Editing a nanobody against an ArsR family regulator

Target, an ArsR family transcriptional regulator from Bacteriovoracales, possibly just one domain of it: MNKVLKKAPIVAENLKLLAHEGRLKILCFLCDGEKSVSELEELTQLSQSQISQYLKKFEDKKIVRIRKDGKWSYYQICDQKMYSLIQSLHDIYCN

Starting binder, a nanobody of 113 residues: QVQLVESGGGLVQPGRSLRLSCAASGYSFSFFLRAWYRQAPGKQRELVASIRSDGRANYADSVKGRFTISRDNGKNTVYLQMNSLKPEDTAVYYCNVGPEFYWGQGTQVTVSS

Co-folded model of the target and the binder:
Amino acid sequence: MNKVLKKAPIVAENLKLLAHEGRLKILCFLCDGEKSVSELEELTQLSQSQISQYLKKFEDKKIVRIRKDGKWSYYQICDQKMYSLIQSLHDIYCN
Amino acid sequence: QVQLVESGGGLVQPGRSLRLSCAASGYSFSFFLRAWYRQAPGKQRELVASIRSDGRANYADSVKGRFTISRDNGKNTVYLQMNSLKPEDTAVYYCNVGPEFYWGQGTQVTVSS
């Protein structure tokens, strides 16, 4: 308990990232493998500009990283703490 | 805690087959990418195959047509069917969940005449 209280500002910031339907959907899909913006458009039904904005935010916070393959960019979740938080959400709501 | 346990490795002759299994416990990974990696002595660990929650698979070029990844979400298990094995497939094979976050202890596959 005491460790969580000391980490409250960081944990709260991470939870704020998840407190939006579009951002949550993107991170959930990225747990199922890397994706391009086009694939995320298909899966989430969000616009390219919305997805790019959210991915930029995640990249700046080092939650996702980008792999370039020619003209294509693929995004991959690279923060284990965020991955574990998504695992917990799946366990609570989808099981 | 999350645990991944590989099984099915062994010593086989070239041209033969092996089937690897990886059972996960402590969490159900039905909605998550599952993968197999391998590491030969003196080499870096490399992706062999991955499988998405919907069954879509991806393979390293060196194993396409010979290896098949599959998953059984009811058993929280992923499989690697390895056919037409070659000496260059000799490695420790590791089960993975997440982008390199969770690893099993590995199972040795040795292909030698």

The site on the target includes helical residues Cys31, Asp32 and Glu39, a strand bearing Gln76 and Ile77, and a helix running through Gln80, Tyr83, Gln87, His90 and Asp91. The binder meets it with all three of its variable loops, CDR1, CDR2 and CDR3. Numbering is sequential along each chain rather than by an antibody scheme.

The structures, and the effect of every edit, are inferred by computation rather than measured. Each trial changes a binder residue in the parent sequence, meaning the best design up to that point.

1. Q: Where should the variant with arginine in place of Gly98 rank against the parent sequence in predicted binding? A: Far below it. Gly98, in CDR3, hydrogen-bonds through its backbone to the target's Tyr83. With arginine, the binder cannot be placed on the target with confidence. Glycine has no side chain and permits unusual backbone angles, so arginine may demand too much room or distort the loop.

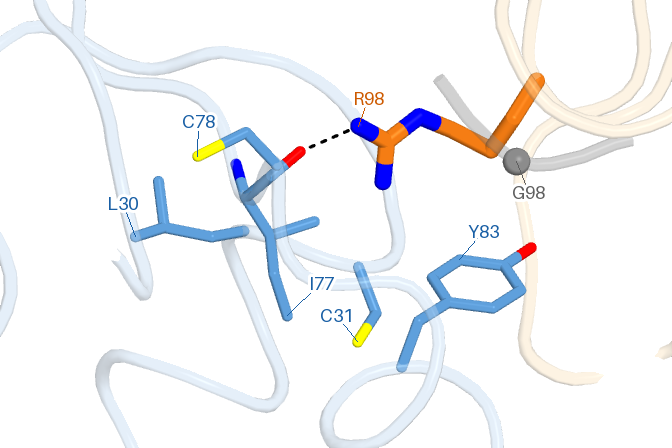
Arginine in place of Gly98 near the target's Cys31, Ile77 and Tyr83, with the old side chain gray, the new one orange and target residues blue. Each close-up shows one of several predicted models, with close polar atoms joined by dashes; the text goes by what most predictions agree on, which may be fewer bonds.

2. Q: Is predicted binding diminished with tyrosine in place of Phe101? A: Yes, diminished. This CDR3 phenylalanine lies against the target's Cys78, Asp79, Gln80 and Tyr83. Tyrosine keeps only Gln80 and Tyr83, and the binder's Tyr102 also loses touch with Tyr83. The added hydroxyl probably stops the ring from settling as closely.

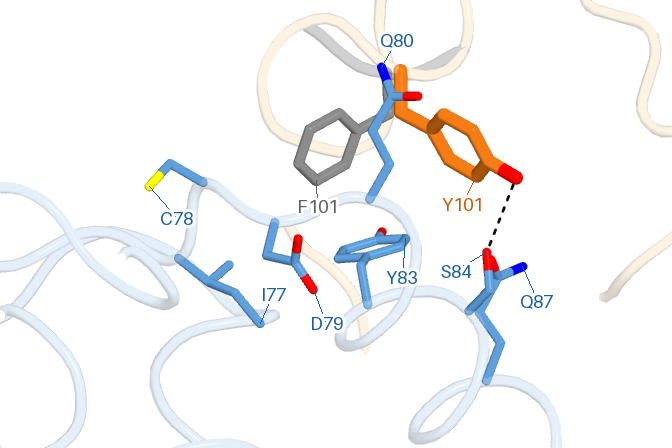
Tyrosine in place of Phe101, with the target's Cys78, Asp79, Gln80 and Tyr83.

3. Q: With lysine in place of Tyr27, is the binder predicted to hold the target more tightly? A: Yes, more tightly. Tyr27, in CDR1, rests on the target's Gln87 and Asp91 and hydrogen-bonds to the Gln87 backbone. Lysine merely touches Gln87, whose side of the interface is rearranged: the binder's Ser28 gains a backbone hydrogen bond to it while Tyr102 loses its bond. Removing the bulky ring may let CDR1 sit better. Lys27 is carried forward.

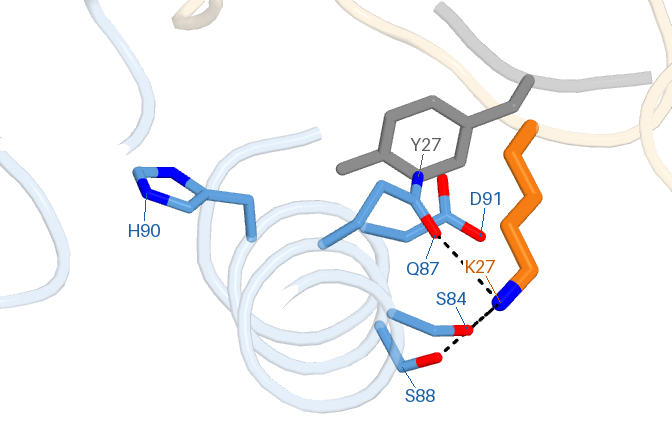
Lysine in place of Tyr27, with the target's Gln87 and Asp91.

4. Q: Is proline in place of Phe101 a predicted upgrade? A: No, a large downgrade. The contacts from the target's Cys78 to Tyr83 give way to nothing lasting at this position. The binder's Pro99 and Tyr102 pick up some of that surface, but its Phe29, Val97 and Gly98 all lose contacts. Proline probably both vacates the ring's space and reshapes CDR3.

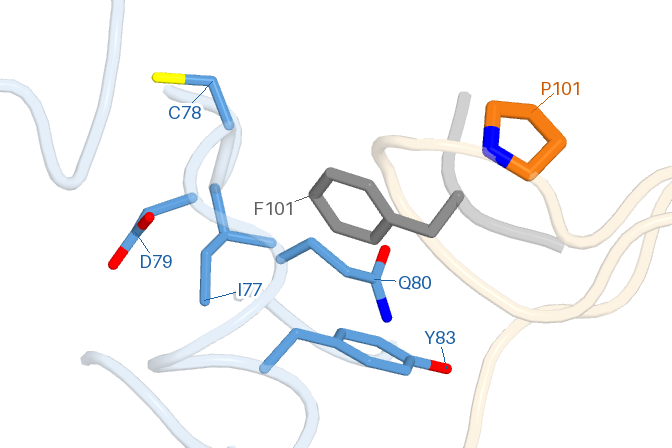
Proline in place of Phe101, with the target's Cys78, Gln80 and Tyr83.

5. Q: How does lysine in place of Val97 rank against the parent sequence in modelled binding? A: Far below it. Val97, in CDR3, sits against the target's Tyr83. Lysine instead hydrogen-bonds to the target's Gln87, and the binder's Lys27 and Ser28 both lose that residue. Although the binder's Pro99 reaches Tyr83, a long, charged chain seems a poor substitute for a compact, nonpolar one here.

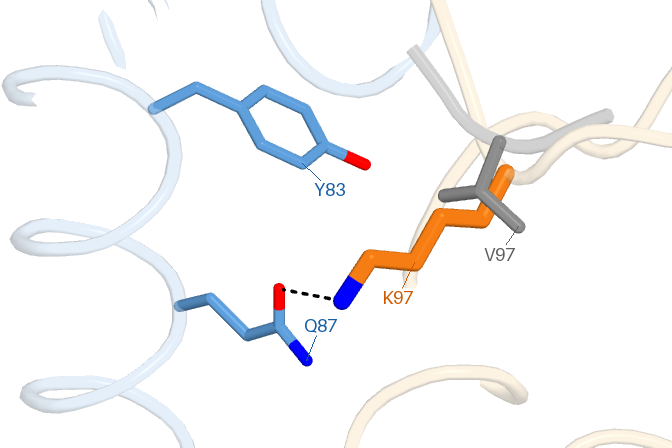
Lysine in place of Val97, with the target's Tyr83 and Gln87.

6. Q: Does glutamate in place of Ser28 diminish the expected binding? A: No, it is essentially undiminished. This CDR1 position hydrogen-bonds to the target's Gln87 through its backbone, which glutamate does equally well. The new negative charge finds no partner, and the parent sequence keeps serine.

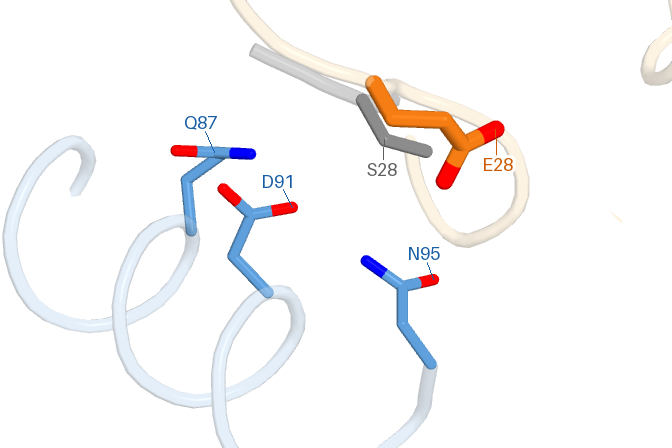
Glutamate in place of Ser28, with the target's Gln87 and Asp91.

7. Q: Is the variant with threonine in place of Ser28 computed to bind more tightly? A: No, about as tightly. Threonine adds a methyl group and a branch close to the main chain, yet the backbone bond to the target's Gln87 persists. The extra carbon brings no new contact, and the edit is not kept.

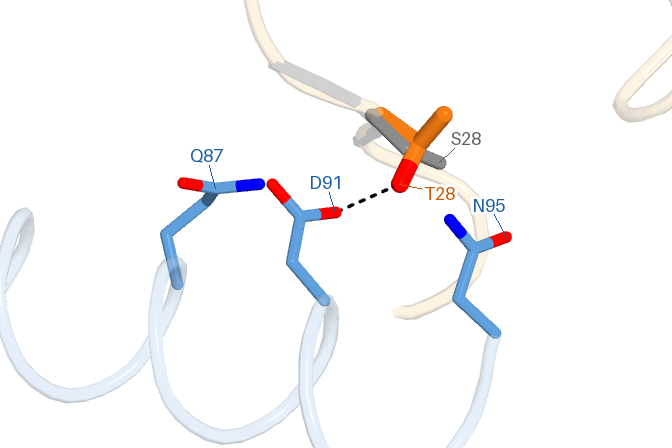
Threonine in place of Ser28, with the target's Gln87 and Asp91.

8. Q: Is glycine in place of Phe31 an upgrade in predicted binding? A: No, more of a sidegrade, so phenylalanine stays. This CDR1 ring leans on the target's His90 and Cys94, whereas glycine only grazes the target's Asp32 and His90. Losing an entire ring at so little cost suggests that a visible contact can contribute very little.

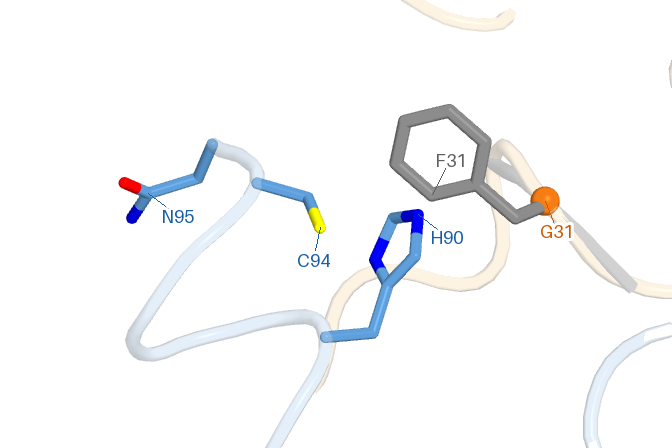
Glycine in place of Phe31, with the target's His90 and Cys94.

9. Q: Where does threonine in place of Pro99 stand in predicted binding? A: Level with the parent sequence, which is retained. Pro99, in CDR3, rests against the target's strand at Gln76 and Ile77, while threonine just brushes Gln76. Neither proline's rigidity nor its contact with the strand appears essential.

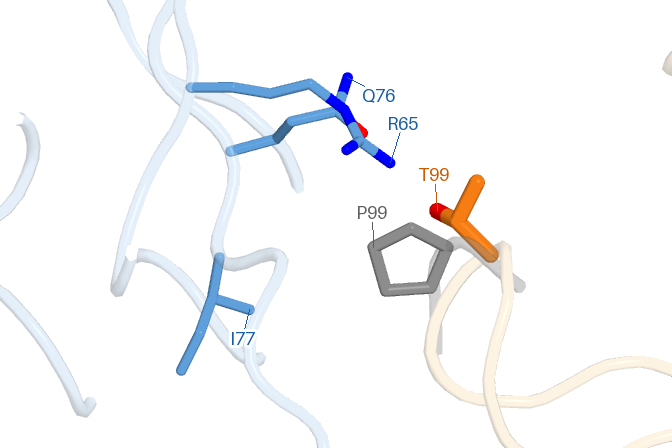
Threonine in place of Pro99, with the target's Gln76 and Ile77.

10. Q: Is modelled binding diminished by asparagine in place of Ser28? A: No, it is about the same, and serine stays. The backbone hydrogen bond to the target's Gln87 survives again. Acid, hydroxyl and amide side chains all fare alike, as one would expect if the main chain does the work.

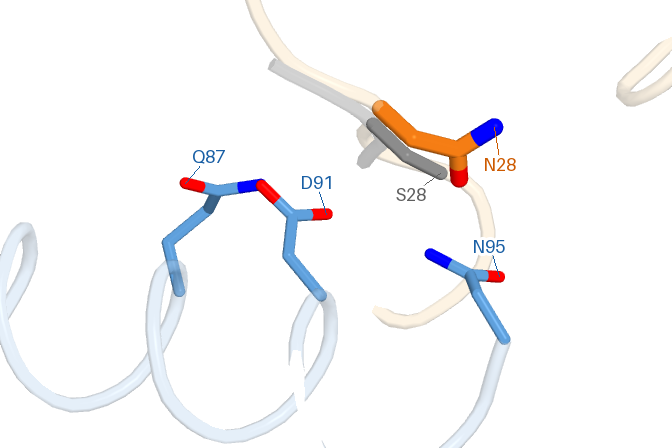
Asparagine in place of Ser28, with the target's Gln87 and Asp91.

11. Q: Is tighter binding predicted with tyrosine in place of Glu100? A: No, weaker binding. Glu100, in CDR3, forms a salt bridge with the target's Arg65. Tyrosine is neutral and makes only glancing contact with that arginine, so the lost charge pairing is the likely cost.

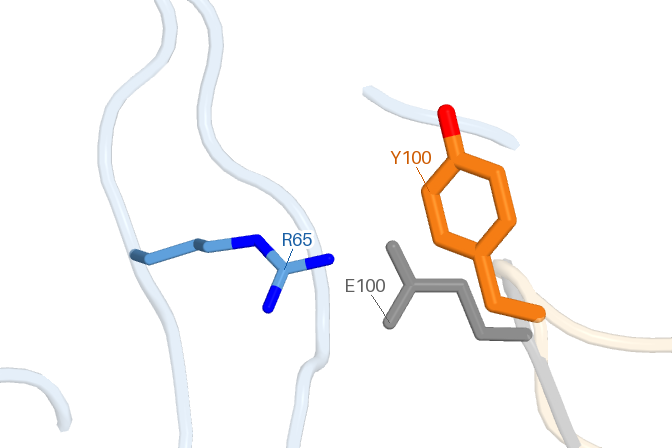
Tyrosine in place of Glu100, with the target's Arg65.

12. Q: Does serine in place of Phe31 count as a predicted upgrade? A: No, a sidegrade, and it is not kept. Serine gives up the ring's contact with the target's Cys94 but still touches His90 and now hydrogen-bonds to it. Elsewhere, the binder's Gly98 loses its bond to the target's Tyr83. As with glycine, the position seems not to need a large side chain.

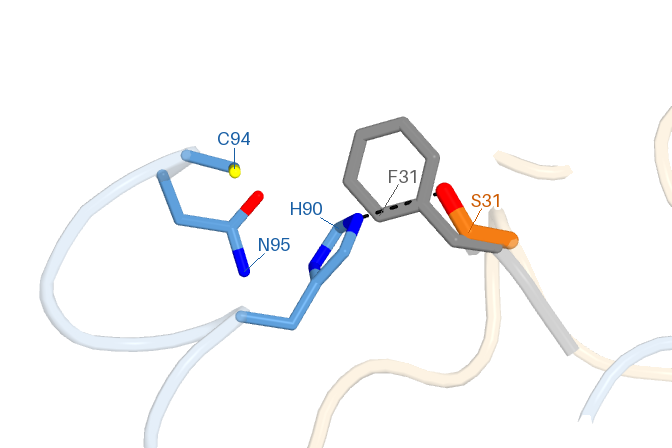
Serine in place of Phe31, with the target's His90 and Cys94.

13. Q: How should valine in place of Ser53 be ranked for expected binding? A: Far below the parent sequence. Ser53, in CDR2, hydrogen-bonds to the target's Asp32 through both backbone and side chain. With valine, no reliable arrangement of the complex emerges. Valine has no hydroxyl to offer the carboxylate, and its branched, nonpolar bulk may crowd it.

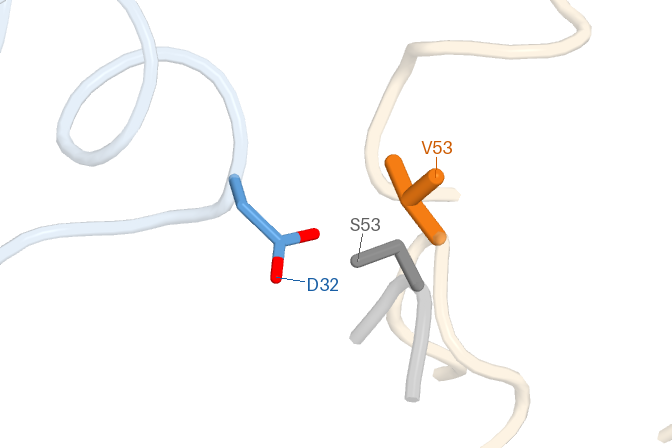
Valine in place of Ser53, with the target's Asp32.

14. Q: Is predicted binding diminished with serine in place of Lys27? A: No; it is enhanced. Where lysine only touches the target's Gln87, serine hydrogen-bonds to Gln87 and Asp91. The backbone bond of the binder's Ser28 moves from Gln87 to Asp91, and its Tyr102 now lies against Gln87 and bonds to it again. A short polar side chain seems to let this network form along the helix. Ser27 is carried forward.

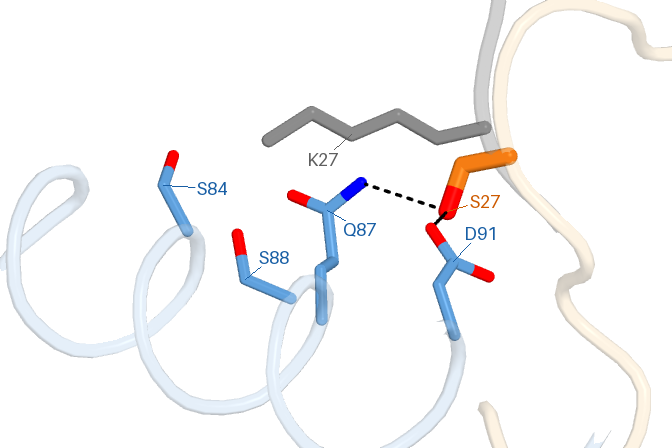
Serine in place of Lys27, with the target's Gln87 and Asp91.

15. Q: Is the variant with proline in place of Leu33 expected to bind more tightly? A: No, far less tightly. Leu33, in CDR1, hydrogen-bonds through its backbone to the target's Cys31 backbone and to Asp32, and touches the target's Asp32 and Gly33. With proline, the binder's position becomes uncertain. Proline lacks a backbone amide hydrogen and restricts the chain, which probably breaks this pairing.

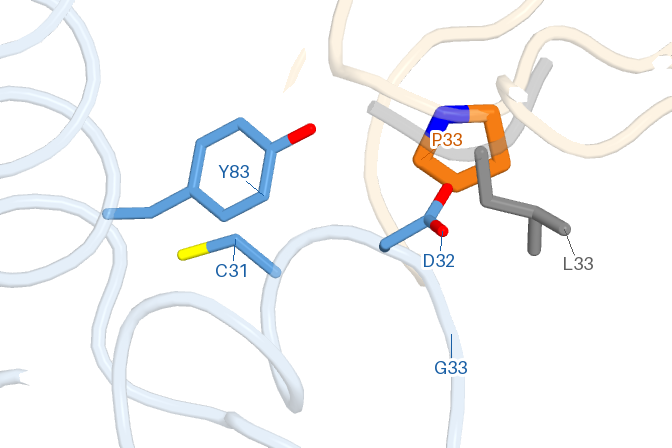
Proline in place of Leu33, with the target's Cys31, Asp32 and Gly33.

16. Q: Is asparagine in place of Ser53 an upgrade in modelled binding? A: No, a large downgrade. The backbone bond to the target's Asp32 remains, but the side chain now touches it without bonding. The binder's Ser28 loses its bond to the target's Asp91, and Tyr102 no longer lies against Gln87; new contacts from the binder's Ser27 and Phe101 do not compensate. Taken with valine, this suggests that serine's small size and hydroxyl matter more than polarity alone.

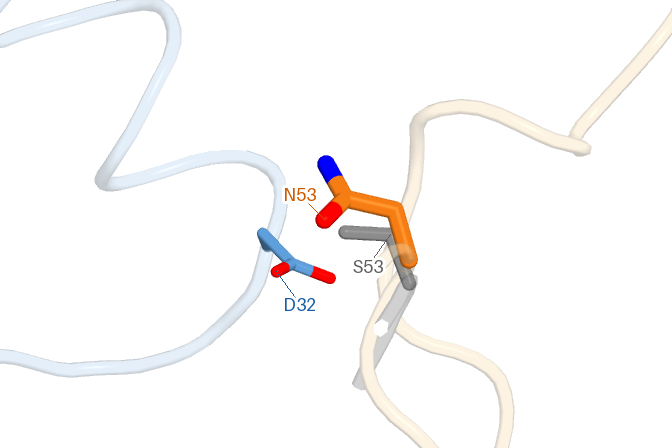
Asparagine in place of Ser53, with the target's Asp32.

17. Q: Where should histidine in place of Tyr102 rank in predicted binding? A: Far below the parent sequence. Tyr102, in CDR3, lies against the target's Tyr83 and Gln87 and hydrogen-bonds to Ser84 and Gln87. Histidine keeps the Tyr83 contact and the Gln87 bond but loses the rest. Its shorter reach may be responsible, though the drop is larger than these changes readily explain.

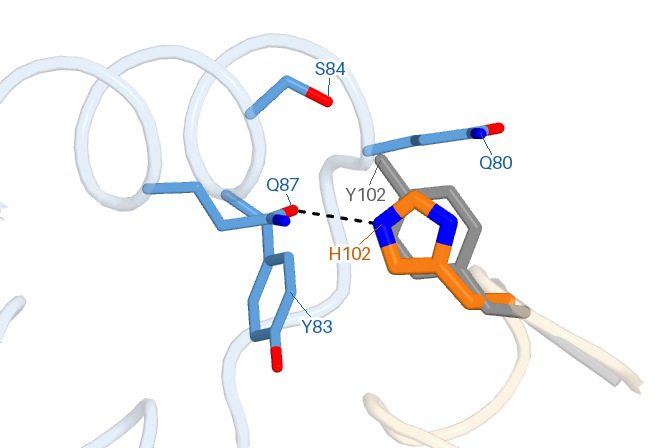
Histidine in place of Tyr102, with the target's Tyr83, Ser84 and Gln87.

18. Q: Does asparagine in place of Tyr102 diminish computed binding? A: Yes, greatly. Asparagine holds none of tyrosine's contacts with the target's Tyr83, Ser84 and Gln87. The binder's Pro99 gains contact with Tyr83, but Gly98 loses its bond there and Glu100 its salt bridge to the target's Arg65. The full tyrosine side chain may help hold CDR3 in position.

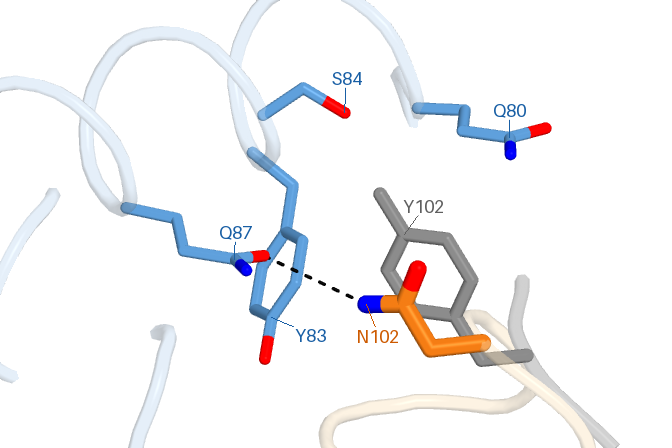
Asparagine in place of Tyr102, with the target's Tyr83, Ser84 and Gln87.

19. Q: With aspartate in place of Phe101, is the binder predicted to grip more tightly? A: No, far less tightly. Of the ring's target partners, Cys78, Asp79, Gln80 and Tyr83, aspartate only skims Gln80. The binder's Pro99 leaves the target's Gln76 and Ile77 for the vacated surface, and its Ser28 loses the bond to Asp91. A short, charged group is probably ill suited to a space that accommodates a nonpolar ring.

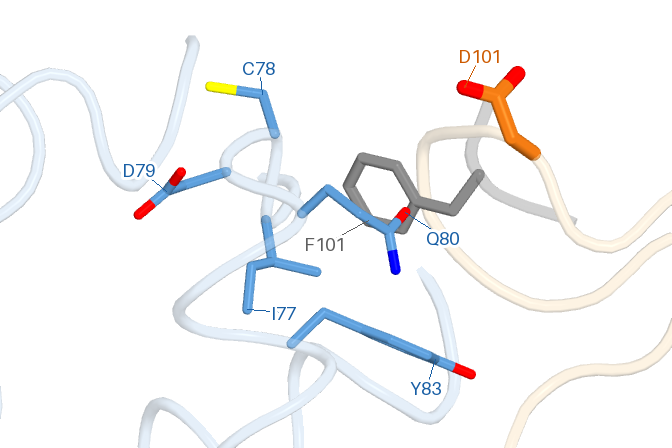
Aspartate in place of Phe101, with the target's Cys78, Asp79, Gln80 and Tyr83.

The best design overall comes from trial 14 and differs from the start only by serine in place of Tyr27. It is predicted to bind better than the starting nanobody, with moderate confidence in the modelled interface.

Final binder: QVQLVESGGGLVQPGRSLRLSCAASGSSFSFFLRAWYRQAPGKQRELVASIRSDGRANYADSVKGRFTISRDNGKNTVYLQMNSLKPEDTAVYYCNVGPEFYWGQGTQVTVSS

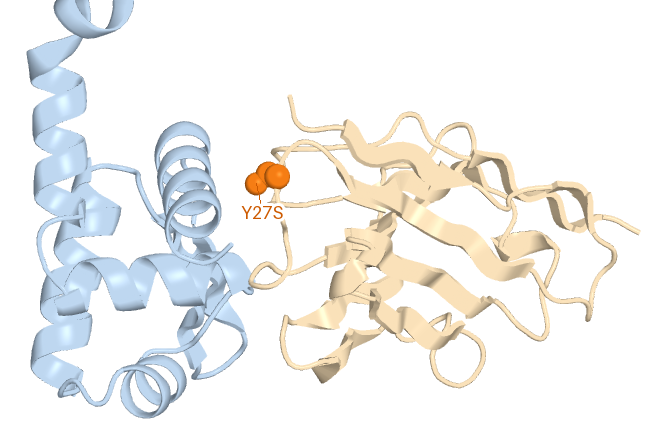
The whole final complex, with the target pale blue, the binder pale orange and the changed side chain, Ser27, as orange spheres.

What does this target want from a binder? Around the target's Tyr83, the predictions favor a closely fitted CDR3: compact, nonpolar Val97, glycine at 98, phenylalanine at 101 and tyrosine at 102, with Glu100 pairing with the target's Arg65. At the target's Cys31 and Asp32, they favor the free backbone amide of the binder's Leu33 and the small hydroxyl of its Ser53. Facing the target's Gln87 and Asp91, they favor a short hydrogen-bonding residue at binder position 27, where serine outranks lysine and lysine outranks tyrosine.

Binder positions 28, 31 and 99 tolerate the edits tried, without gain. The binder's Phe32 and Arg52 also make contacts, but their importance is untested. The predictions argue against long, charged side chains at binder positions 97 and 98, proline at 33 or 101, larger residues at 53, loss of the charge at 100, and smaller residues at 102. At 101 they disfavor a charge, and even an added hydroxyl.